Client: Our target is the bifunctional sulfur carrier protein/thiazole synthase protein from the Terrabacteria group: MKVTIAGNVKDIKEGTTLAQLVVDEKVENPEYVTVTVNDDFVENHDLANVTLKENDVVEFLYFMGGGSF

Our starting nanobody is: QVQLVESGGGLVQAGGSLRLSCAASGFTISSYRMAWFRRAPGKEREFVAAITRRGGSAYYTDSVKGRFTISRDHAKNTVSLQMNSLRPEDTAVYYCARDRGGIYLSAEEDYDYWGQGTRVTVSA

Predicted starting complex, target first:
Amino acid sequence: MKVTIAGNVKDIKEGTTLAQLVVDEKVENPEYVTVTVNDDFVENHDLANVTLKENDVVEFLYFMGGGSF
Amino acid sequence: QVQLVESGGGLVQAGGSLRLSCAASGFTISSYRMAWFRRAPGKEREFVAAITRRGGSAYYTDSVKGRFTISRDHAKNTVSLQMNSLRPEDTAVYYCARDRGGIYLSAEEDYDYWGQGTRVTVSA
Repeated sequence: MKVTIAGNVKDIKEGTTLAQLVVDEKVENPEYVTVTVNDDFVENHDLANVTLKENDVVEFLYFMGGGSF
Repeated sequence: QVQLVESGGGLVQAGGSLRLSCAASGFTISSYRMAWFRRAPGKEREFVAAITRRGGSAYYTDSVKGRFTISRDHAKNTVSLQMNSLRPEDTAVYYCARDRGGIYLSAEEDYDYWGQGTRVTVSA
């Protein structure tokens, strides 16, 4: 299935979670990354609970210091 | 010309509420993530809250989570900050800012335009 990851369209395996995507994309500082899917924030502790869909748009962002959604 | 103009600041007793507004001109807020920062007396400006381009989700610094709500109104091209259960430590000048598209959303350098600020004073 096709998804956009950090501005690049990629073909990924169906059923891929955000947690797996962070590993596969070798995202820096994966313990601290915040992920957006279609412009919605996903907390780091929820990454394993989100499965990507066809045409999802994913961004990797960082908030320095303490905070939450 | 891009401009951000904050309003709604004032004096309020602890436990009270205020709603700040940020009017944007020269650009459409739906294309940018927007944020509020604040500067308390004698301190550096610090991140308060950010909202996504479409407004589907928001991120808050720990000290305001559950008390403040950032929102946007696309028809009025404004961003708002609803501040409830105010405390004396919330006393600051509050600034609206536009994200330039960086990846460090709590950092001042990710923001290219700022308003002049609106003063909030919370009395004990």

How does it sit?

Consultant: All structures and binding effects here are computed rather than measured. Numbering is sequential along each chain, without an antibody scheme.

The binder's Arg33 in CDR1 and Arg53 in CDR2 form salt bridges with target Glu59, and Arg53 also pairs with target Asp39. In CDR2, Tyr59 lies against the target's Phe63 and its tail, Gly67 to Phe69. In CDR3, Ile103 and Leu105 hydrogen-bond backbone to backbone with target Tyr62, while Leu105 rests on target Phe41 and Phe63.

Client: If the first step makes the binder mutations R33W, T52Q and L105H, is the result stronger or weaker?

Consultant: Far weaker, by prediction, with no reliable pose. The Arg33 charge is removed, Thr52 grows where it met target Asp39 and Phe41, and greasy Leu105 turns polar. Any of these could be responsible.

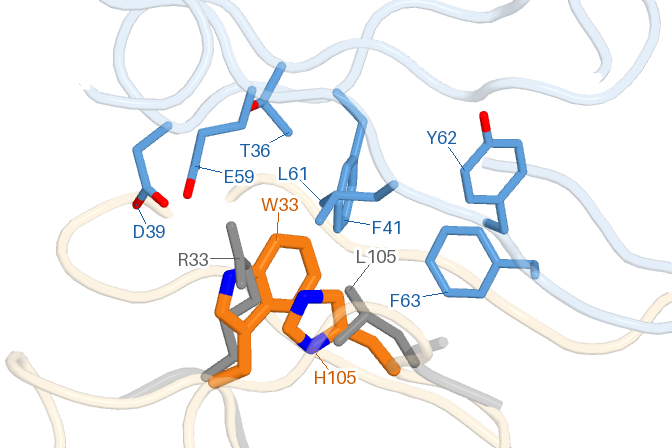
L105H and R33W laid onto the earlier pose near target Glu59 and Phe63, with old side chains gray, new ones orange and target residues blue. The close-ups each come from a single predicted structure, whose polar contacts are dashed; the text goes by what most predictions agree on, which may be fewer bonds.

Client: Can G55T, I103V and L105F be regarded as beneficial?

Consultant: No, they are predicted to be highly detrimental. Gly55 has no steady contact to lose, but Ile103 shrinks beside target Leu61 and Tyr62, and Leu105 becomes a rigid ring. Crowding is plausible, though the pose is too uncertain to tell.

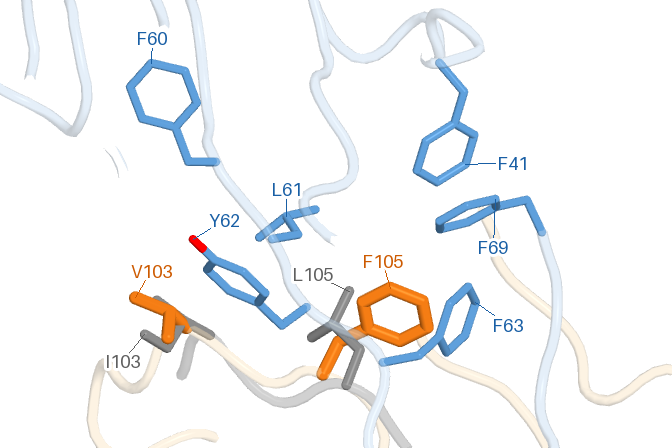
L105F and I103V near target Phe41, Leu61, Tyr62 and Phe63.

Client: Do A58M, Y59L and L105V reduce binding?

Consultant: Yes, predicted binding falls sharply, and no dependable pose emerges. Ala58 only grazes the target, so the likelier cost is shrinking Tyr59 and Leu105, which both cover target Phe63.

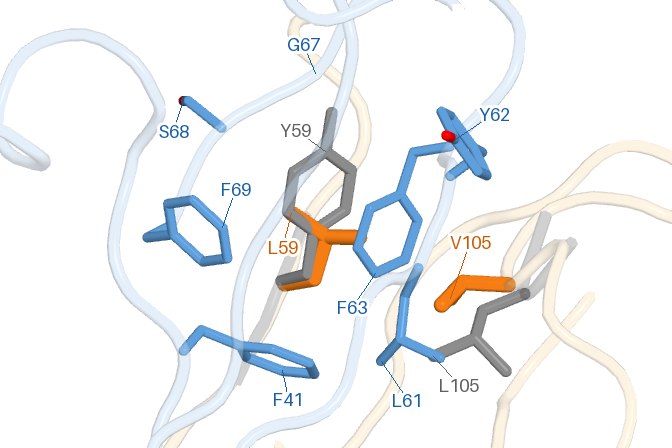
Y59L and L105V laid onto the earlier pose near target Phe41, Phe63 and Phe69.

Client: What is the net effect of G56D, I103D and Y104G?

Consultant: A predicted net loss, with the placement unresolved. Ile103 and Tyr104 had covered target Leu61, Tyr62 and Met64, which aspartate and glycine probably cannot do. The binder's Asp56 might also repel target Asp40.

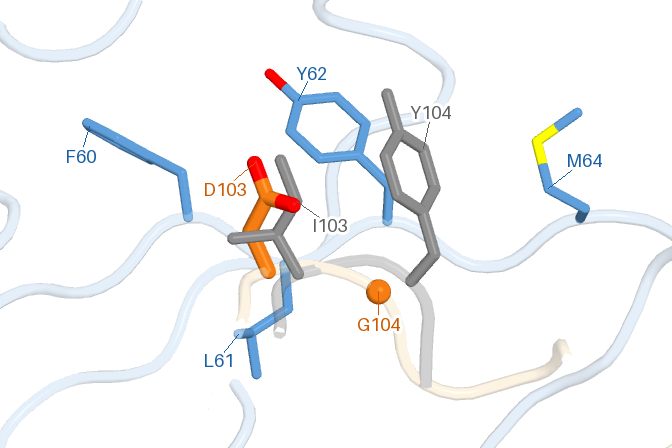
I103D and Y104G near target Leu61, Tyr62 and Met64.

Client: Would swapping to the A50I, Y59W and I103P variant improve our hit?

Consultant: Yes, a large predicted improvement, making it the current lead. Ile50 reaches target Phe63, where alanine had no steady contact. Trp59 gives up tyrosine's hydrogen bond to target Gly67 but keeps its packing and extends to target Thr34 and Phe41. Pro103 loses isoleucine's packing yet retains the backbone bond to target Tyr62. Fuller coverage of the aromatic patch probably outweighs the losses, though no mutation is isolated.

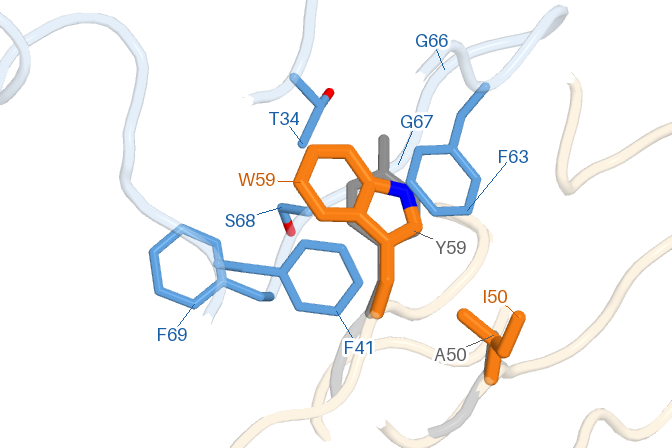
Y59W and A50I near target Thr34, Phe41 and Phe63.

Client: With R53F, S57D and P103A, would that lead be stronger or weaker?

Consultant: Far weaker in the model. Phe53 still touches target Asp39, without arginine's salt bridges, and Ala103 keeps the backbone bond. The binder's Asp57 lands close to target Asp40, making repulsion between acids a likely contributor.

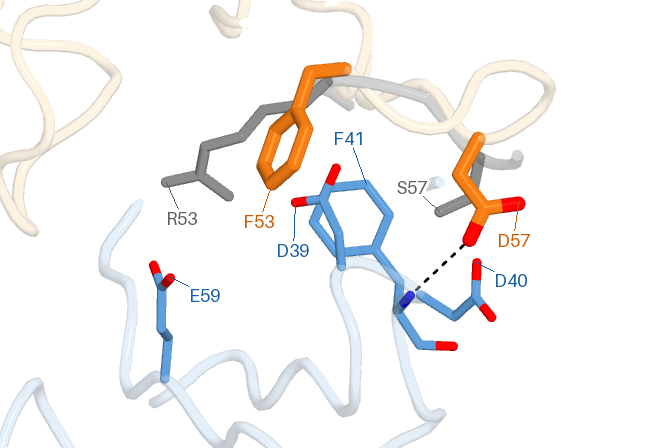
S57D and R53F near target Asp39, Asp40 and Glu59.

Client: Are R33Y, Y104F and L105S beneficial for engaging the target?

Consultant: No, they are computed to be detrimental. Tyr33 trades the salt bridge for hydrogen bonds to target Thr36 and Glu59. Phe104 takes over backbone bonding to target Tyr62, while Ser105 loses target Leu61 and Phe63, perhaps being too small and polar for them.

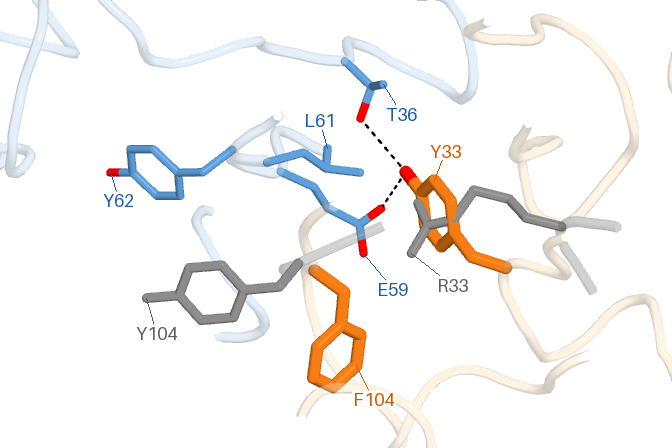
R33Y and Y104F near target Thr36, Glu59 and Tyr62.

Client: Do W59Y, P103T and L105I reduce binding?

Consultant: Yes, modelled binding drops. Thr103 and Ile105 preserve their predecessors' contacts, but Tyr59 holds only target Phe41 and Phe63, releasing Thr34 and the tail. That points toward the smaller ring.

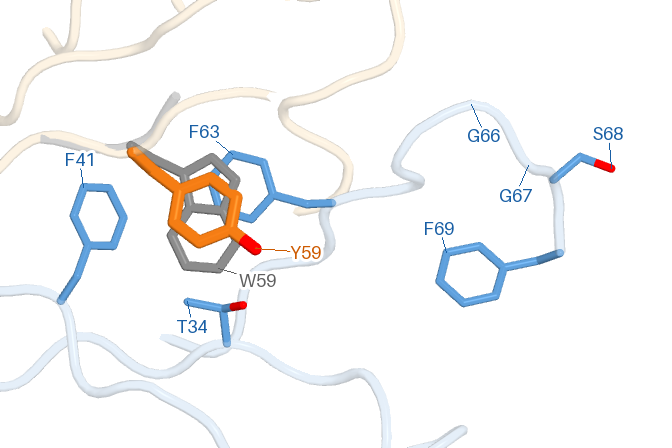
W59Y near target Thr34, Phe41, Phe63 and Phe69.

Client: What is the net effect of giving the current lead G56N, A58V and L105D?

Consultant: A large predicted loss. Binder positions 56 and 58 remain peripheral. Asp105 loses leucine's packing against target Leu61 and Phe63 and its backbone bond to target Tyr62, consistent with a charge being unwelcome on this oily surface.

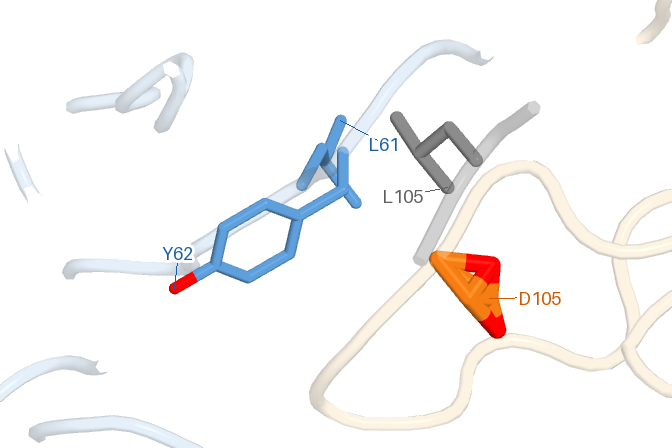
L105D near target Leu61 and Tyr62, with the old binder laid onto the new pose.

Client: Would moving to R53Y, G56P and D110E improve our hit?

Consultant: Yes, an expected improvement, and this becomes the current lead. Tyr53 keeps the packing and backbone bond with target Asp39 despite losing the salt bridges. Nearby, the binder's Thr52 gains a hydrogen bond to target Asp39, and Ser57 shifts its own from target Phe41 to Asp40. Neither Pro56 nor Glu110 steadily touches the target. Proline may stiffen CDR2 usefully, but that is an inference.

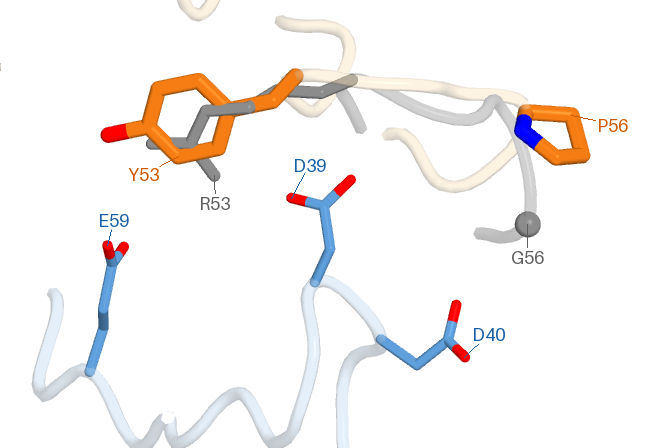
R53Y and G56P near target Asp39, Asp40 and Glu59.

Client: Would R33H, Y53R and W59Y give a stronger or weaker binder?

Consultant: A far weaker one, as modelled. Arg53 regains its salt bridges, but His33 offers target Glu59 only a hydrogen bond, and Tyr59 lets go of the target's tail. The restored charge apparently cannot compensate.

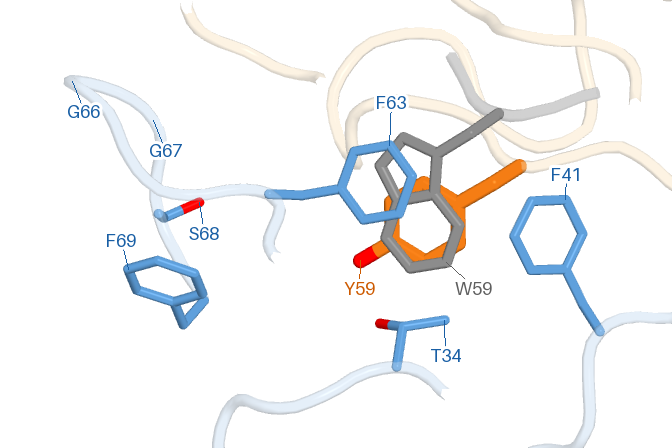
W59Y near target Phe63, Gly67, Ser68 and Phe69.

Client: Can R54Y, Y104L and L105Y be considered beneficial?

Consultant: No, the prediction is strongly detrimental, with no trustworthy pose. In the current lead, Arg54 contacts target Asp39, Tyr104 hydrogen-bonds to target Glu28, and Leu105 fits against target Leu61 and Phe63. Leu104 lacks the hydroxyl and Tyr105 may be too bulky, but the cause stays open.

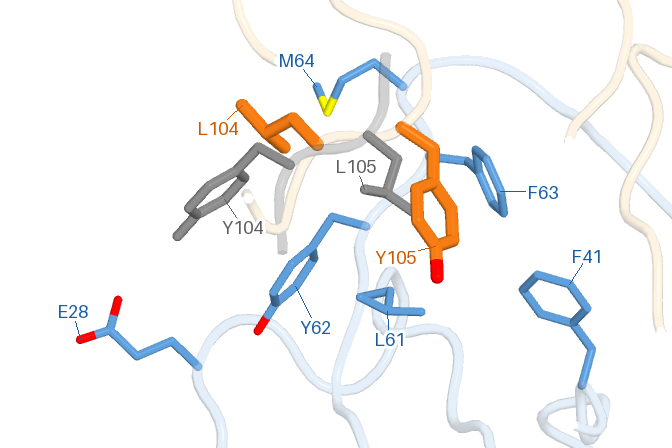
L105Y and Y104L near target Glu28, Leu61, Tyr62 and Phe63.

Client: Do R33Y, Y53W and G102R reduce binding?

Consultant: Yes, greatly, according to the prediction. Tyr33 rests on target Leu61 without pairing with Glu59, Trp53 merely brushes target Asp39, and Arg102 finds no steady partner. A looser hold on both acids may explain it.

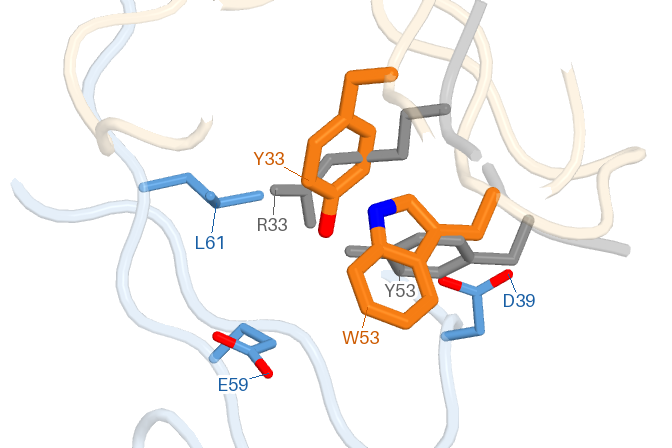
R33Y and Y53W near target Asp39, Glu59 and Leu61.

Client: What is the net effect of I50M, W59L and Y104I?

Consultant: A large computed loss, without a settled pose. Ile50 and Trp59 had shared target Phe63, and Tyr104 had lain against target Tyr62. Flexible methionine and smaller aliphatic side chains probably cover these rings less well.

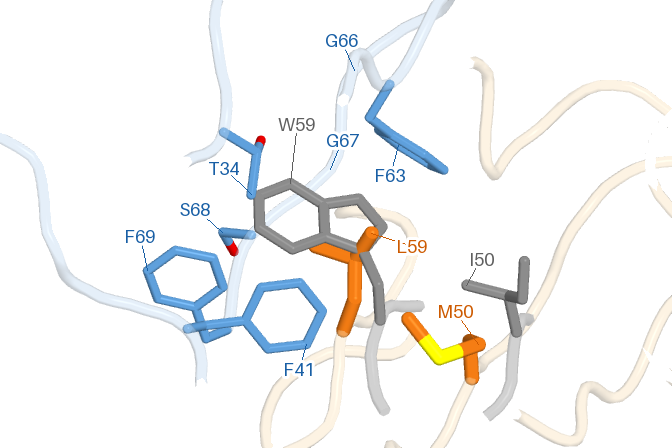
W59L and I50M near target Thr34, Phe41 and Phe63.

Client: Would swapping to W59Y, P103W and L105Y improve our hit?

Consultant: No, a major predicted setback, and the new contacts are uncertain. The broad Trp59 ring shrinks, while large rings replace Pro103 and Leu105, possibly disturbing their backbone pairing with target Tyr62.

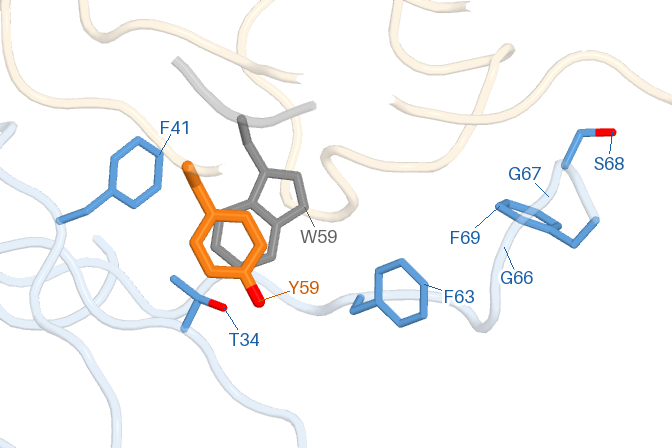
W59Y near target Phe41, Phe63 and Phe69.

Client: With Y53R, W59Y and Y104F, is the result stronger or weaker?

Consultant: Weaker, by prediction. Arg53 recovers its salt bridges, but Tyr59 loses the target's tail and the hydrogen bond to target Gly66. Phe104 stays against target Tyr62 but has no hydroxyl for Glu28. These losses may add up.

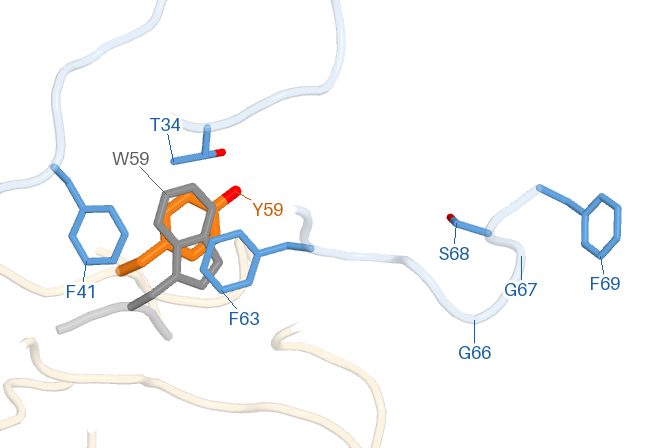
W59Y near target Gly66, Gly67, Ser68 and Phe69.

Client: Which design comes out best overall?

Consultant: The one carrying A50I, R53Y, G56P, Y59W, I103P and D110E. It is predicted to bind far better than the start, with moderate confidence in its interface.

Its sequence is: QVQLVESGGGLVQAGGSLRLSCAASGFTISSYRMAWFRRAPGKEREFVAIITYRGPSAWYTDSVKGRFTISRDHAKNTVSLQMNSLRPEDTAVYYCARDRGGPYLSAEEEYDYWGQGTRVTVSA

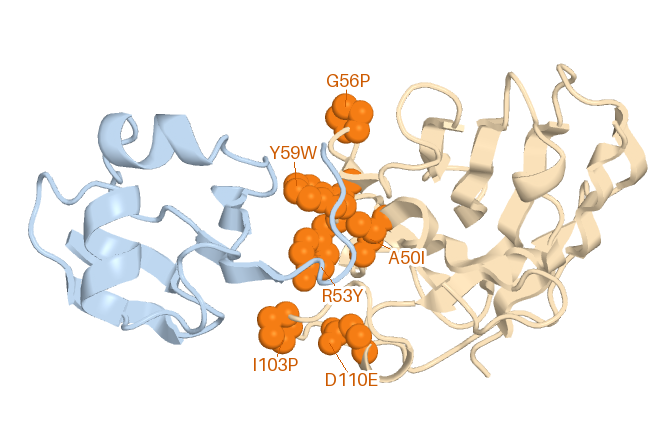
The final complex, with the target pale blue, the binder pale orange and side chains that differ from the start as orange spheres.

Client: What does this target want from a binder?

Consultant: The predictions favor broad hydrophobic coverage of target Phe41, Phe63 and the tail, centred on the binder's Trp59, with Phe47 and Ile50 joining it on Phe63. In CDR3, they favor Pro103 and Leu105 pairing with the backbone of target Tyr62, a medium aliphatic side chain at 105, and Tyr104 reaching target Glu28. Along the acidic edge, they favor Arg33 opposite target Glu59, and neutral hydrogen bonders, Thr52 and Ser57, beside target Asp39 and Asp40. Binder position 53 need not be charged.

They argue against shrinking binder position 59, putting polar or aromatic residues at 105, replacing Arg33, or placing an acid beside target Asp40. Since every step combines mutations, each preference remains an inference.